Substitution series of an antibody Fv against an Algoriphagus YdhG-like domain-containing protein

Target, the YdhG-like domain-containing protein: MNPKPNSIEEYFSWFSPEIREKLQSIRDTLKKAVPEATEVISYHMPAIKTSEVLVYYAAQKNHIGYYPTNEPIIEFKKELAGYVTSKGVIQIPYDQELPLKLISDIAIFRREQALIKLENKKKKS

Starting Fv, numbered sequentially along each chain: VH: EVQLVQSGAEVKKPGASVKVSCKASGYTFTILQMHWVRQAPGQGLEWIGGIQPNYQVTFYRRKFQGRVTMTADTSTSTVYMELSSLRSEDTAVYYCARRVWRLRNGFAYWGQGTLVTVSS VL: DVQVTQSPSSLSASVGDRVTITCRSSQSVNPLTGLNVLSWYLHKPGKAPQLLIYETSNRASGVPDRFSGSGSGTDFTLTISSLQPEDFATYYCQQSSFMSSTFGQGTKVEIK

The predicted pose of the binder on its target:
Amino acid sequence: MNPKPNSIEEYFSWFSPEIREKLQSIRDTLKKAVPEATEVISYHMPAIKTSEVLVYYAAQKNHIGYYPTNEPIIEFKKELAGYVTSKGVIQIPYDQELPLKLISDIAIFRREQALIKLENKKKKS
Amino acid sequence: EVQLVQSGAEVKKPGASVKVSCKASGYTFTILQMHWVRQAPGQGLEWIGGIQPNYQVTFYRRKFQGRVTMTADTSTSTVYMELSSLRSEDTAVYYCARRVWRLRNGFAYWGQGTLVTVSS
Amino acid sequence: DVQVTQSPSSLSASVGDRVTITCRSSQSVNPLTGLNVLSWYLHKPGKAPQLLIYETSNRASGVPDRFSGSGSGTDFTLTISSLQPEDFATYYCQQSSFMSSTFGQGTKVEIK
Repeated sequence: MNPKPNSIEEYFSWFSPEIREKLQSIRDTLKKAVPEATEVISYHMPAIKTSEVLVYYAAQKNHIGYYPTNEPIIEFKKELAGYVTSKGVIQIPYDQELPLKLISDIAIFRREQALIKLENKKKKS
Repeated sequence: EVQLVQSGAEVKKPGASVKVSCKASGYTFTILQMHWVRQAPGQGLEWIGGIQPNYQVTFYRRKFQGRVTMTADTSTSTVYMELSSLRSEDTAVYYCARRVWRLRNGFAYWGQGTLVTVSS
Repeated sequence: DVQVTQSPSSLSASVGDRVTITCRSSQSVNPLTGLNVLSWYLHKPGKAPQLLIYETSNRASGVPDRFSGSGSGTDFTLTISSLQPEDFATYYCQQSSFMSSTFGQGTKVEIK
């Protein structure tokens, strides 16, 4: 039951001030990490995009979900040891401090992967 | 504890090809770039190219474009570098090296090196 | 292609000396692509190169405190604060992007 918001601002308005502050911190961190990315709504949640969507984030019942695909979860396994993870999913409980450095590093990793995939498409076309 | 183990030394004649293997121990092989670097006698380190196994993307130094082919076998965690049309100046120790992203493209892990000798 | 030039090409020094090696790249950091990541390596004959410094100033695991890196833009420096007997080697800087790499020509540090 998550309708598609018309904007990131509308999406944020659905949540309490405490959750909204956390979402805004993630949004600001992603803007700094990948300044060339555009902000989009994708799969009914905020995301950033270059040649492809890099990461998504959303407020869930008991945590913030950060969705960078599976490859960053493998690469950052050591740094993620304190979080519940599954394929393409990182759960950040509301009672924990946001790992903003890790959020940033994962987004930058995804930017690199997107650039590699884009370069591969150029070589094949 | 990542380990990179390369195939043994090779002696080749000019005009031949050589294929060097690099087997990685580790469970993250498919998402990490493997690079090849050589050092000829009396010379510095020379980057040859690399491969991103999970996207099957290769990238070569321009000097080697057309003579080098890199491949990966993800089922055995092994990367191969093949250099064709060998000349005497290709005599060198060839290293594989793994790029580690959290080290911002630093090559933290190196194979033991493979001596390739090209002589008539 | 990115060009990377080290200075000096060689130097002679004594144990305990402070040694400084510089590295200049033809291309500075591009914020959109993440170019100009600079690393330093130590290389001795018959051994694989060893990563010393990554991303300008971070020591790799197990690298002694006497090694430090600094710099920005196109100009970078490796400093060895007090040279030890095991530090006589050839040092390389390396500029990398996500799909390319260039090593400097090397700096041989020799015993005086």

All structures and outcomes described here are computed predictions, not experimental measurements.

Design 1. With heavy-chain Asn105His and light-chain Leu32Asn, the predicted association with the target improves. Heavy-chain residue 105 only grazes target Glu112 in either form, and neither side chain at light-chain position 32 makes a stable contact, so the contacts leave the gain unexplained. This variant becomes the working design.

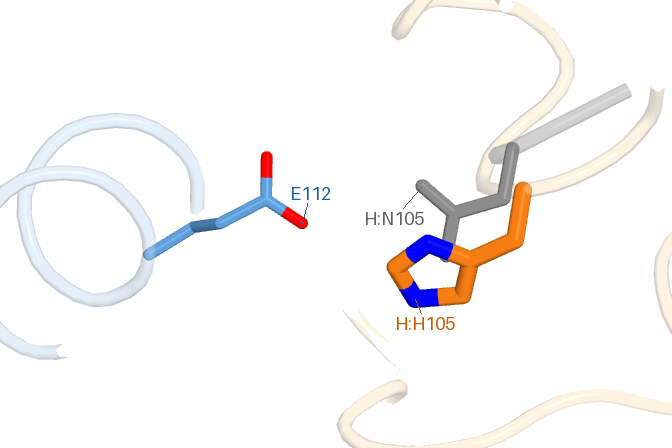
Heavy-chain Asn105His near target Glu112, with the old side chain gray, the new one orange and target residues blue. These views use one predicted model apiece and draw its polar contacts as dashes; the discussion ignores those that don't recur across predictions.

Design 2. Between the working design and the variant with heavy-chain Tyr55Leu and light-chain Phe98Leu, the better predicted binder is the variant. Heavy-chain Leu55 gives up the tyrosine's hydrogen bonds to target Glu71 and Gln113 and rests against target Ile116 and Lys117. Light-chain Leu98 keeps the phenylalanine's contacts with target Glu112, Leu115 and Ile116. Leucine may fit this helical surface better than an aromatic ring at one or both sites. Both substitutions are retained.

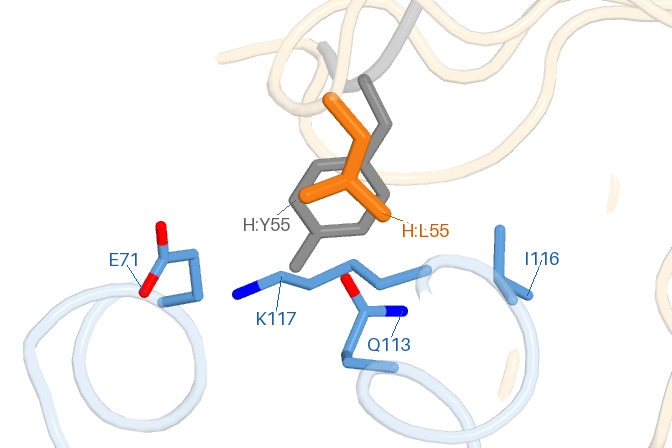
Heavy-chain Tyr55Leu with target Glu71, Gln113, Ile116 and Lys117.

Design 3. If heavy-chain Arg104Lys and light-chain Thr33Ala are introduced, binding is expected to weaken. Neither basic side chain steadily engages the target. Light-chain Thr33 brushes target Arg111 and Glu112, whereas alanine reaches only the former. Elsewhere, heavy-chain Ile31 loses its packing against target Glu71 and Ile74, which may contribute. The working design is unchanged.

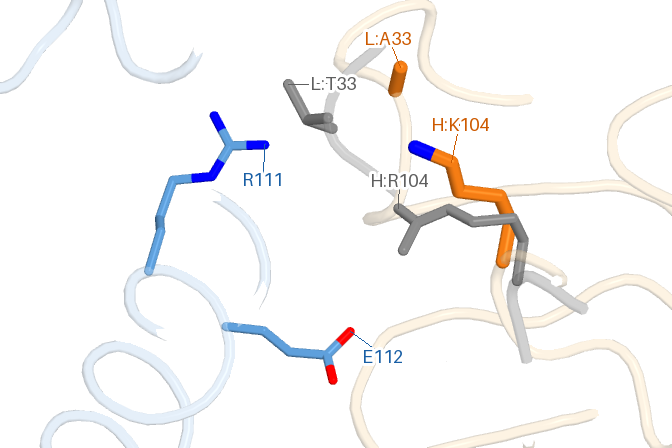
Light-chain Thr33Ala and heavy-chain Arg104Lys with target Arg111 and Glu112.

Design 4. For heavy-chain Trp101Tyr with light-chain Leu98Pro, the predicted change in binding is a decrease. The tryptophan lies against target Phe76, Asp105, Ile108 and Phe109 and hydrogen-bonds to Glu112. Tyrosine keeps the two phenylalanines and adds target Glu75 but loses the rest, while proline gives up the leucine's contact with target Leu115. Reduced nonpolar coverage at either site could explain the result. Neither substitution is kept.

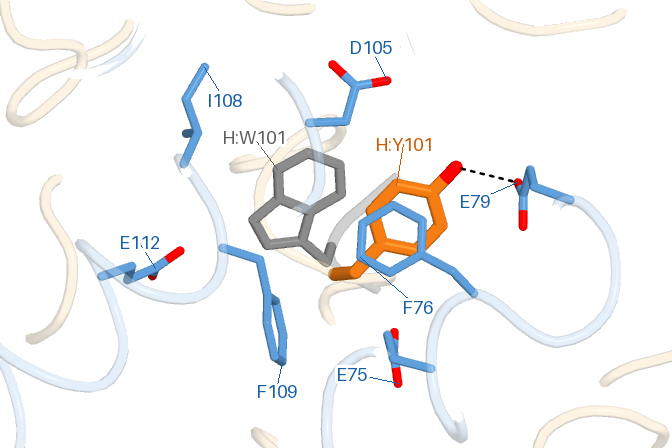
Heavy-chain Trp101Tyr with target Phe76, Asp105, Ile108, Phe109 and Glu112.

Design 5. With heavy-chain Gln33Met and Arg102His, the modelled association deteriorates. Methionine loses the glutamine's marginal contact with target Ile116. Histidine abandons the arginine's salt bridge to target Glu79 and its hydrogen bond to the Glu75 backbone. Neither new side chain finds a stable partner in return, a plausible source of the decline. The working design stands.

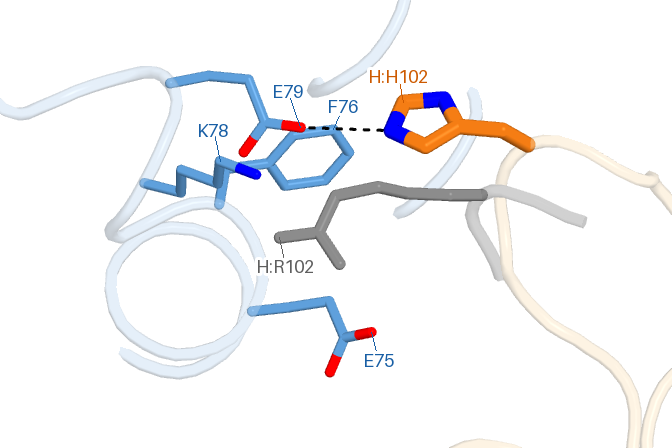
Heavy-chain Arg102His with target Glu75, Phe76, Lys78 and Glu79.

Design 6. Between the working design and the variant with heavy-chain Gln52Asp and Trp101Tyr, the predictions favor the working design by a wide margin. Aspartate loses the glutamine's hydrogen bond to target Gln113 and only skims Ile116. Tyrosine contacts target Glu75 and hydrogen-bonds to Glu79, but leaves the Phe76, Ile108 and Phe109 patch that tryptophan covers. As in design 4, this suggests that the patch suits the larger indole ring, although the aspartate may share the cost.

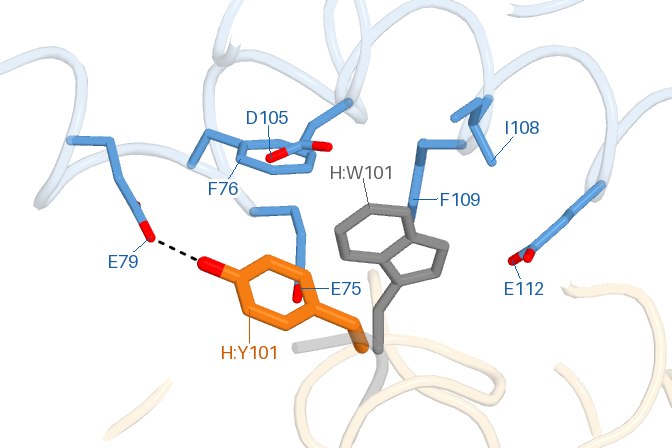
Heavy-chain Trp101Tyr with target Glu75, Phe76, Glu79, Ile108 and Phe109.

Design 7. If heavy-chain Asn54Thr and light-chain Leu98Arg are introduced, binding is predicted to weaken greatly. Threonine, like the asparagine, scarcely reaches the target. Arginine still packs against target Leu115 and Ile116 and adds salt bridges to Glu112 and Glu119, while heavy-chain Ile31 loses its packing against target Glu71, Ile74 and Glu75. The salt bridges may not repay the cost of placing a charge against nonpolar residues. The pair is set aside.

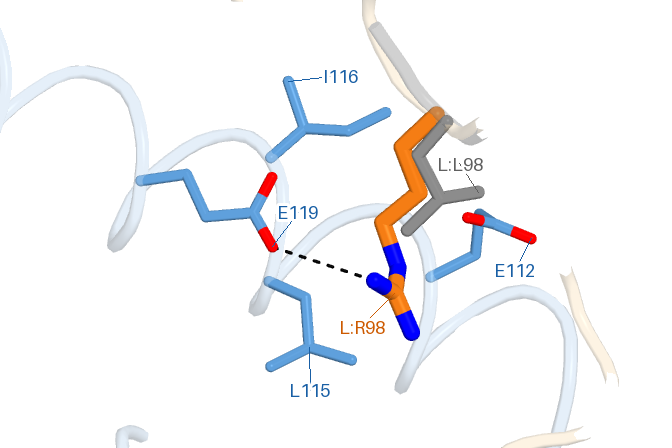
Light-chain Leu98Arg with target Glu112, Leu115, Ile116 and Glu119.

Design 8. For heavy-chain Val57Trp with light-chain Leu98Ile, the computed effect on binding is a large decrease. In the working design, the valine sits against target Ile116 and Asn120, and the leucine against target Glu112, Leu115 and Ile116. The variant cannot be placed reliably on the target, so its contacts are unknown and crowding by tryptophan is only a conjecture. Neither substitution is carried forward.

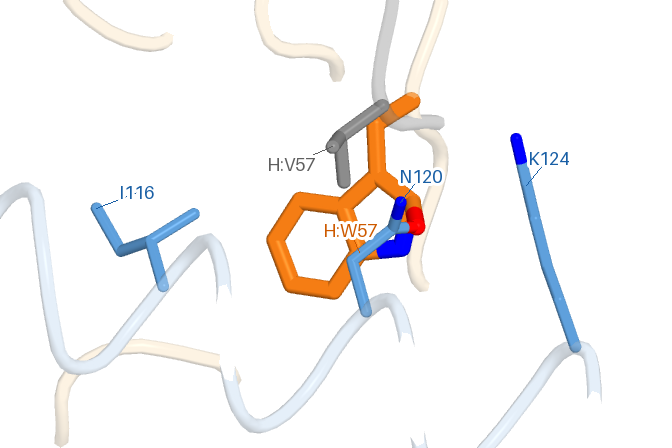
Heavy-chain Val57Trp with target Ile116, Asn120 and Lys124.

Design 9. With heavy-chain Arg102Ser and light-chain Met99Leu, the predicted association improves. The arginine's links to target Glu75 and Glu79 give way to a serine hydrogen bond with target Glu112. That glutamate also gains a bond from the heavy-chain Leu103 backbone and loses the one from heavy-chain Trp101. Light-chain Leu99 contacts target Ile116, as methionine does. A small hydroxyl side chain may let CDR-H3 settle around the glutamate, though its effect is not separated from the leucine's. Both enter the working design.

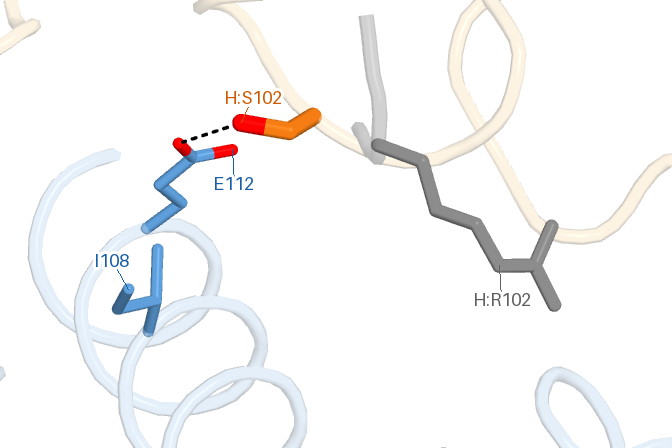
Heavy-chain Arg102Ser with target Ile108 and Glu112, the old binder superimposed on the new pose.

Design 10. Between the working design and the variant with heavy-chain Arg104Lys and light-chain Leu35Thr, the far better predicted binder is the working design. Lysine avoids the arginine's close approach to the like-charged target Arg111, but threonine loses the leucine's packing against target Arg111 and Leu115. The bond between heavy-chain Ser102 and target Glu112 also disappears. These losses probably outweigh any relief of repulsion.

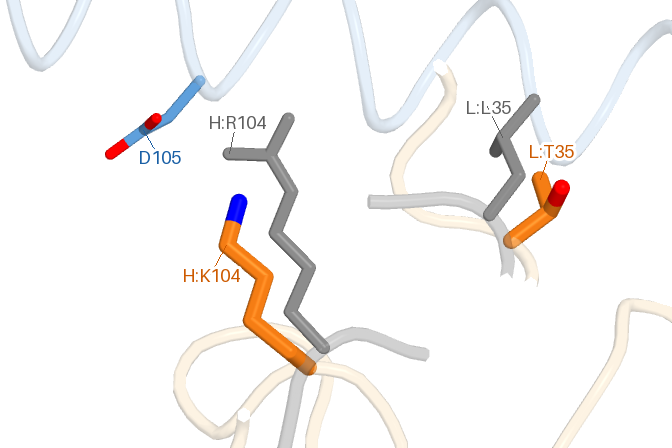
Heavy-chain Arg104Lys and light-chain Leu35Thr with target Asp105, the old binder superimposed on the new pose.

Design 11. If heavy-chain Leu55Trp and Ser102Lys are introduced, modelled binding weakens. Tryptophan keeps the leucine's contacts with target Ile116 and Lys117 and adds Gln113. Lysine forms a salt bridge with target Glu79, but target Glu112 loses its bonds to the serine and the heavy-chain Leu103 backbone, possibly a poor exchange. The working design is retained.

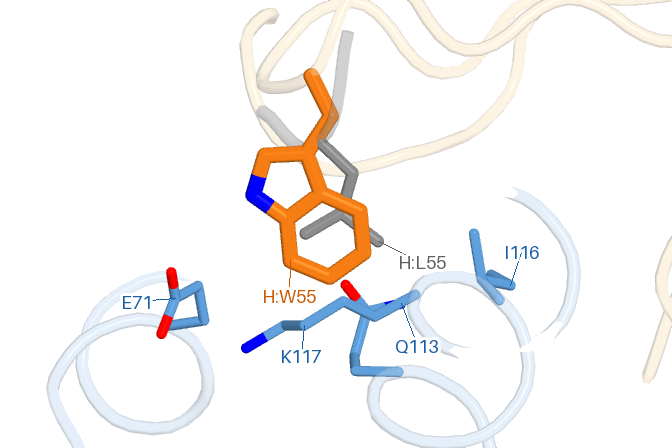
Heavy-chain Leu55Trp with target Glu71, Gln113, Ile116 and Lys117.

Design 12. For heavy-chain Ser102Lys with light-chain Asn36Thr, the prediction is a decrease in binding. Light-chain residue 36 makes no lasting contact in either form. Lysine again pairs with target Glu79 at the expense of the same bonds to target Glu112. The recurrence implicates the lysine, although it is never tested alone. Neither substitution is adopted.

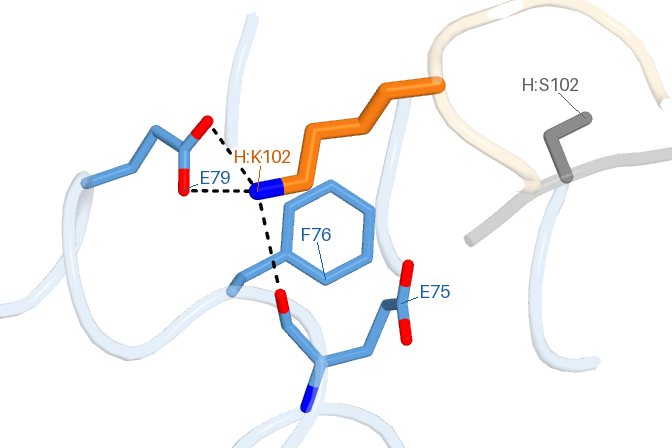
Heavy-chain Ser102Lys with target Glu75, Phe76 and Glu79, the old binder superimposed on the new pose.

Design 13. With heavy-chain Asn54Lys and Leu103His, the computed association deteriorates. Lysine turns a glancing contact with target Glu71 into a salt bridge, but histidine lacks the leucine's backbone bond to target Glu112. Heavy-chain Gln52 and Leu55 also stop packing against target Ile116, suggesting that the peripheral gain does not offset the central losses. The working design stays as it is.

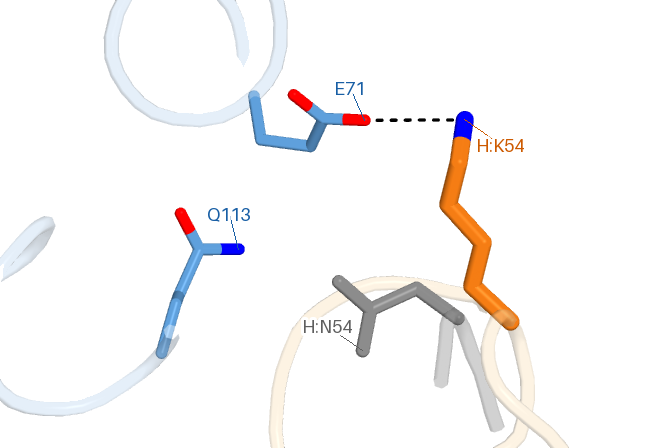
Heavy-chain Asn54Lys with target Glu71 and Gln113.

Design 14. Between the working design and the variant with heavy-chain Leu32Asn and light-chain Leu99Tyr, the working design is predicted to bind much better. Asparagine loses a faint contact with target Phe109, while tyrosine keeps target Ile116 and adds Glu119. These changes explain little, but heavy-chain Ser102 loses its bond to target Glu112 and heavy-chain Gln52 its packing against target Ile116, so the cost may be indirect.

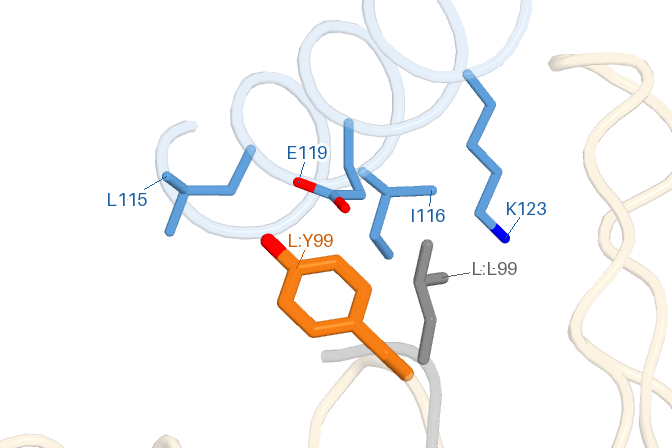
Light-chain Leu99Tyr with target Leu115, Ile116, Glu119 and Lys123.

The best overall is design 9, which has a confidently modelled interface and is predicted to bind far better than the starting Fv. It carries heavy-chain Tyr55Leu, Arg102Ser and Asn105His, and light-chain Leu32Asn, Phe98Leu and Met99Leu.

Final sequence: VH: EVQLVQSGAEVKKPGASVKVSCKASGYTFTILQMHWVRQAPGQGLEWIGGIQPNLQVTFYRRKFQGRVTMTADTSTSTVYMELSSLRSEDTAVYYCARRVWSLRHGFAYWGQGTLVTVSS VL: DVQVTQSPSSLSASVGDRVTITCRSSQSVNPNTGLNVLSWYLHKPGKAPQLLIYETSNRASGVPDRFSGSGSGTDFTLTISSLQPEDFATYYCQQSSLLSSTFGQGTKVEIK

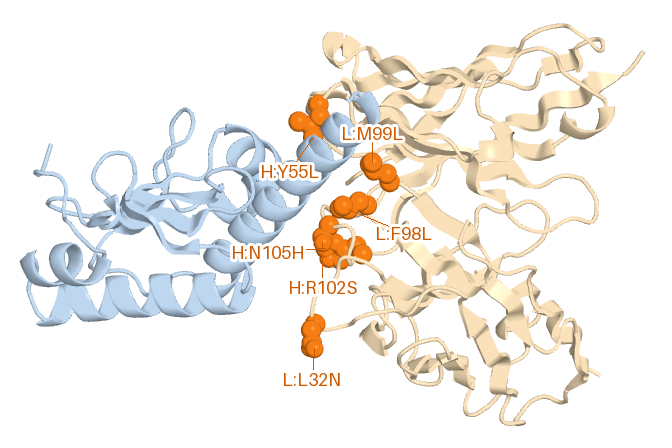
The final complex, with the target pale blue, the binder pale orange and side chains that differ from the start as orange spheres.

Because substitutions come in pairs, preferences at single positions remain inferences. The predictions favor tryptophan at heavy-chain position 101, covering target Phe76, Ile108 and Phe109, followed by a small hydrogen-bonding residue, Ser102, which joins the heavy-chain Leu103 backbone in holding target Glu112. Along the target helix bearing Leu115 and Ile116, they favor moderately sized aliphatic side chains: heavy-chain Leu55 and Val57, and light-chain Leu35, Leu98 and Leu99. Heavy-chain Gln52 supplies a neutral hydrogen-bonding partner for target Gln113. They disfavor shrinking heavy-chain Trp101, placing bulky aromatic, polar or charged residues at the aliphatic sites, and trading central contacts for salt bridges to target Glu71, Glu79 or Glu119.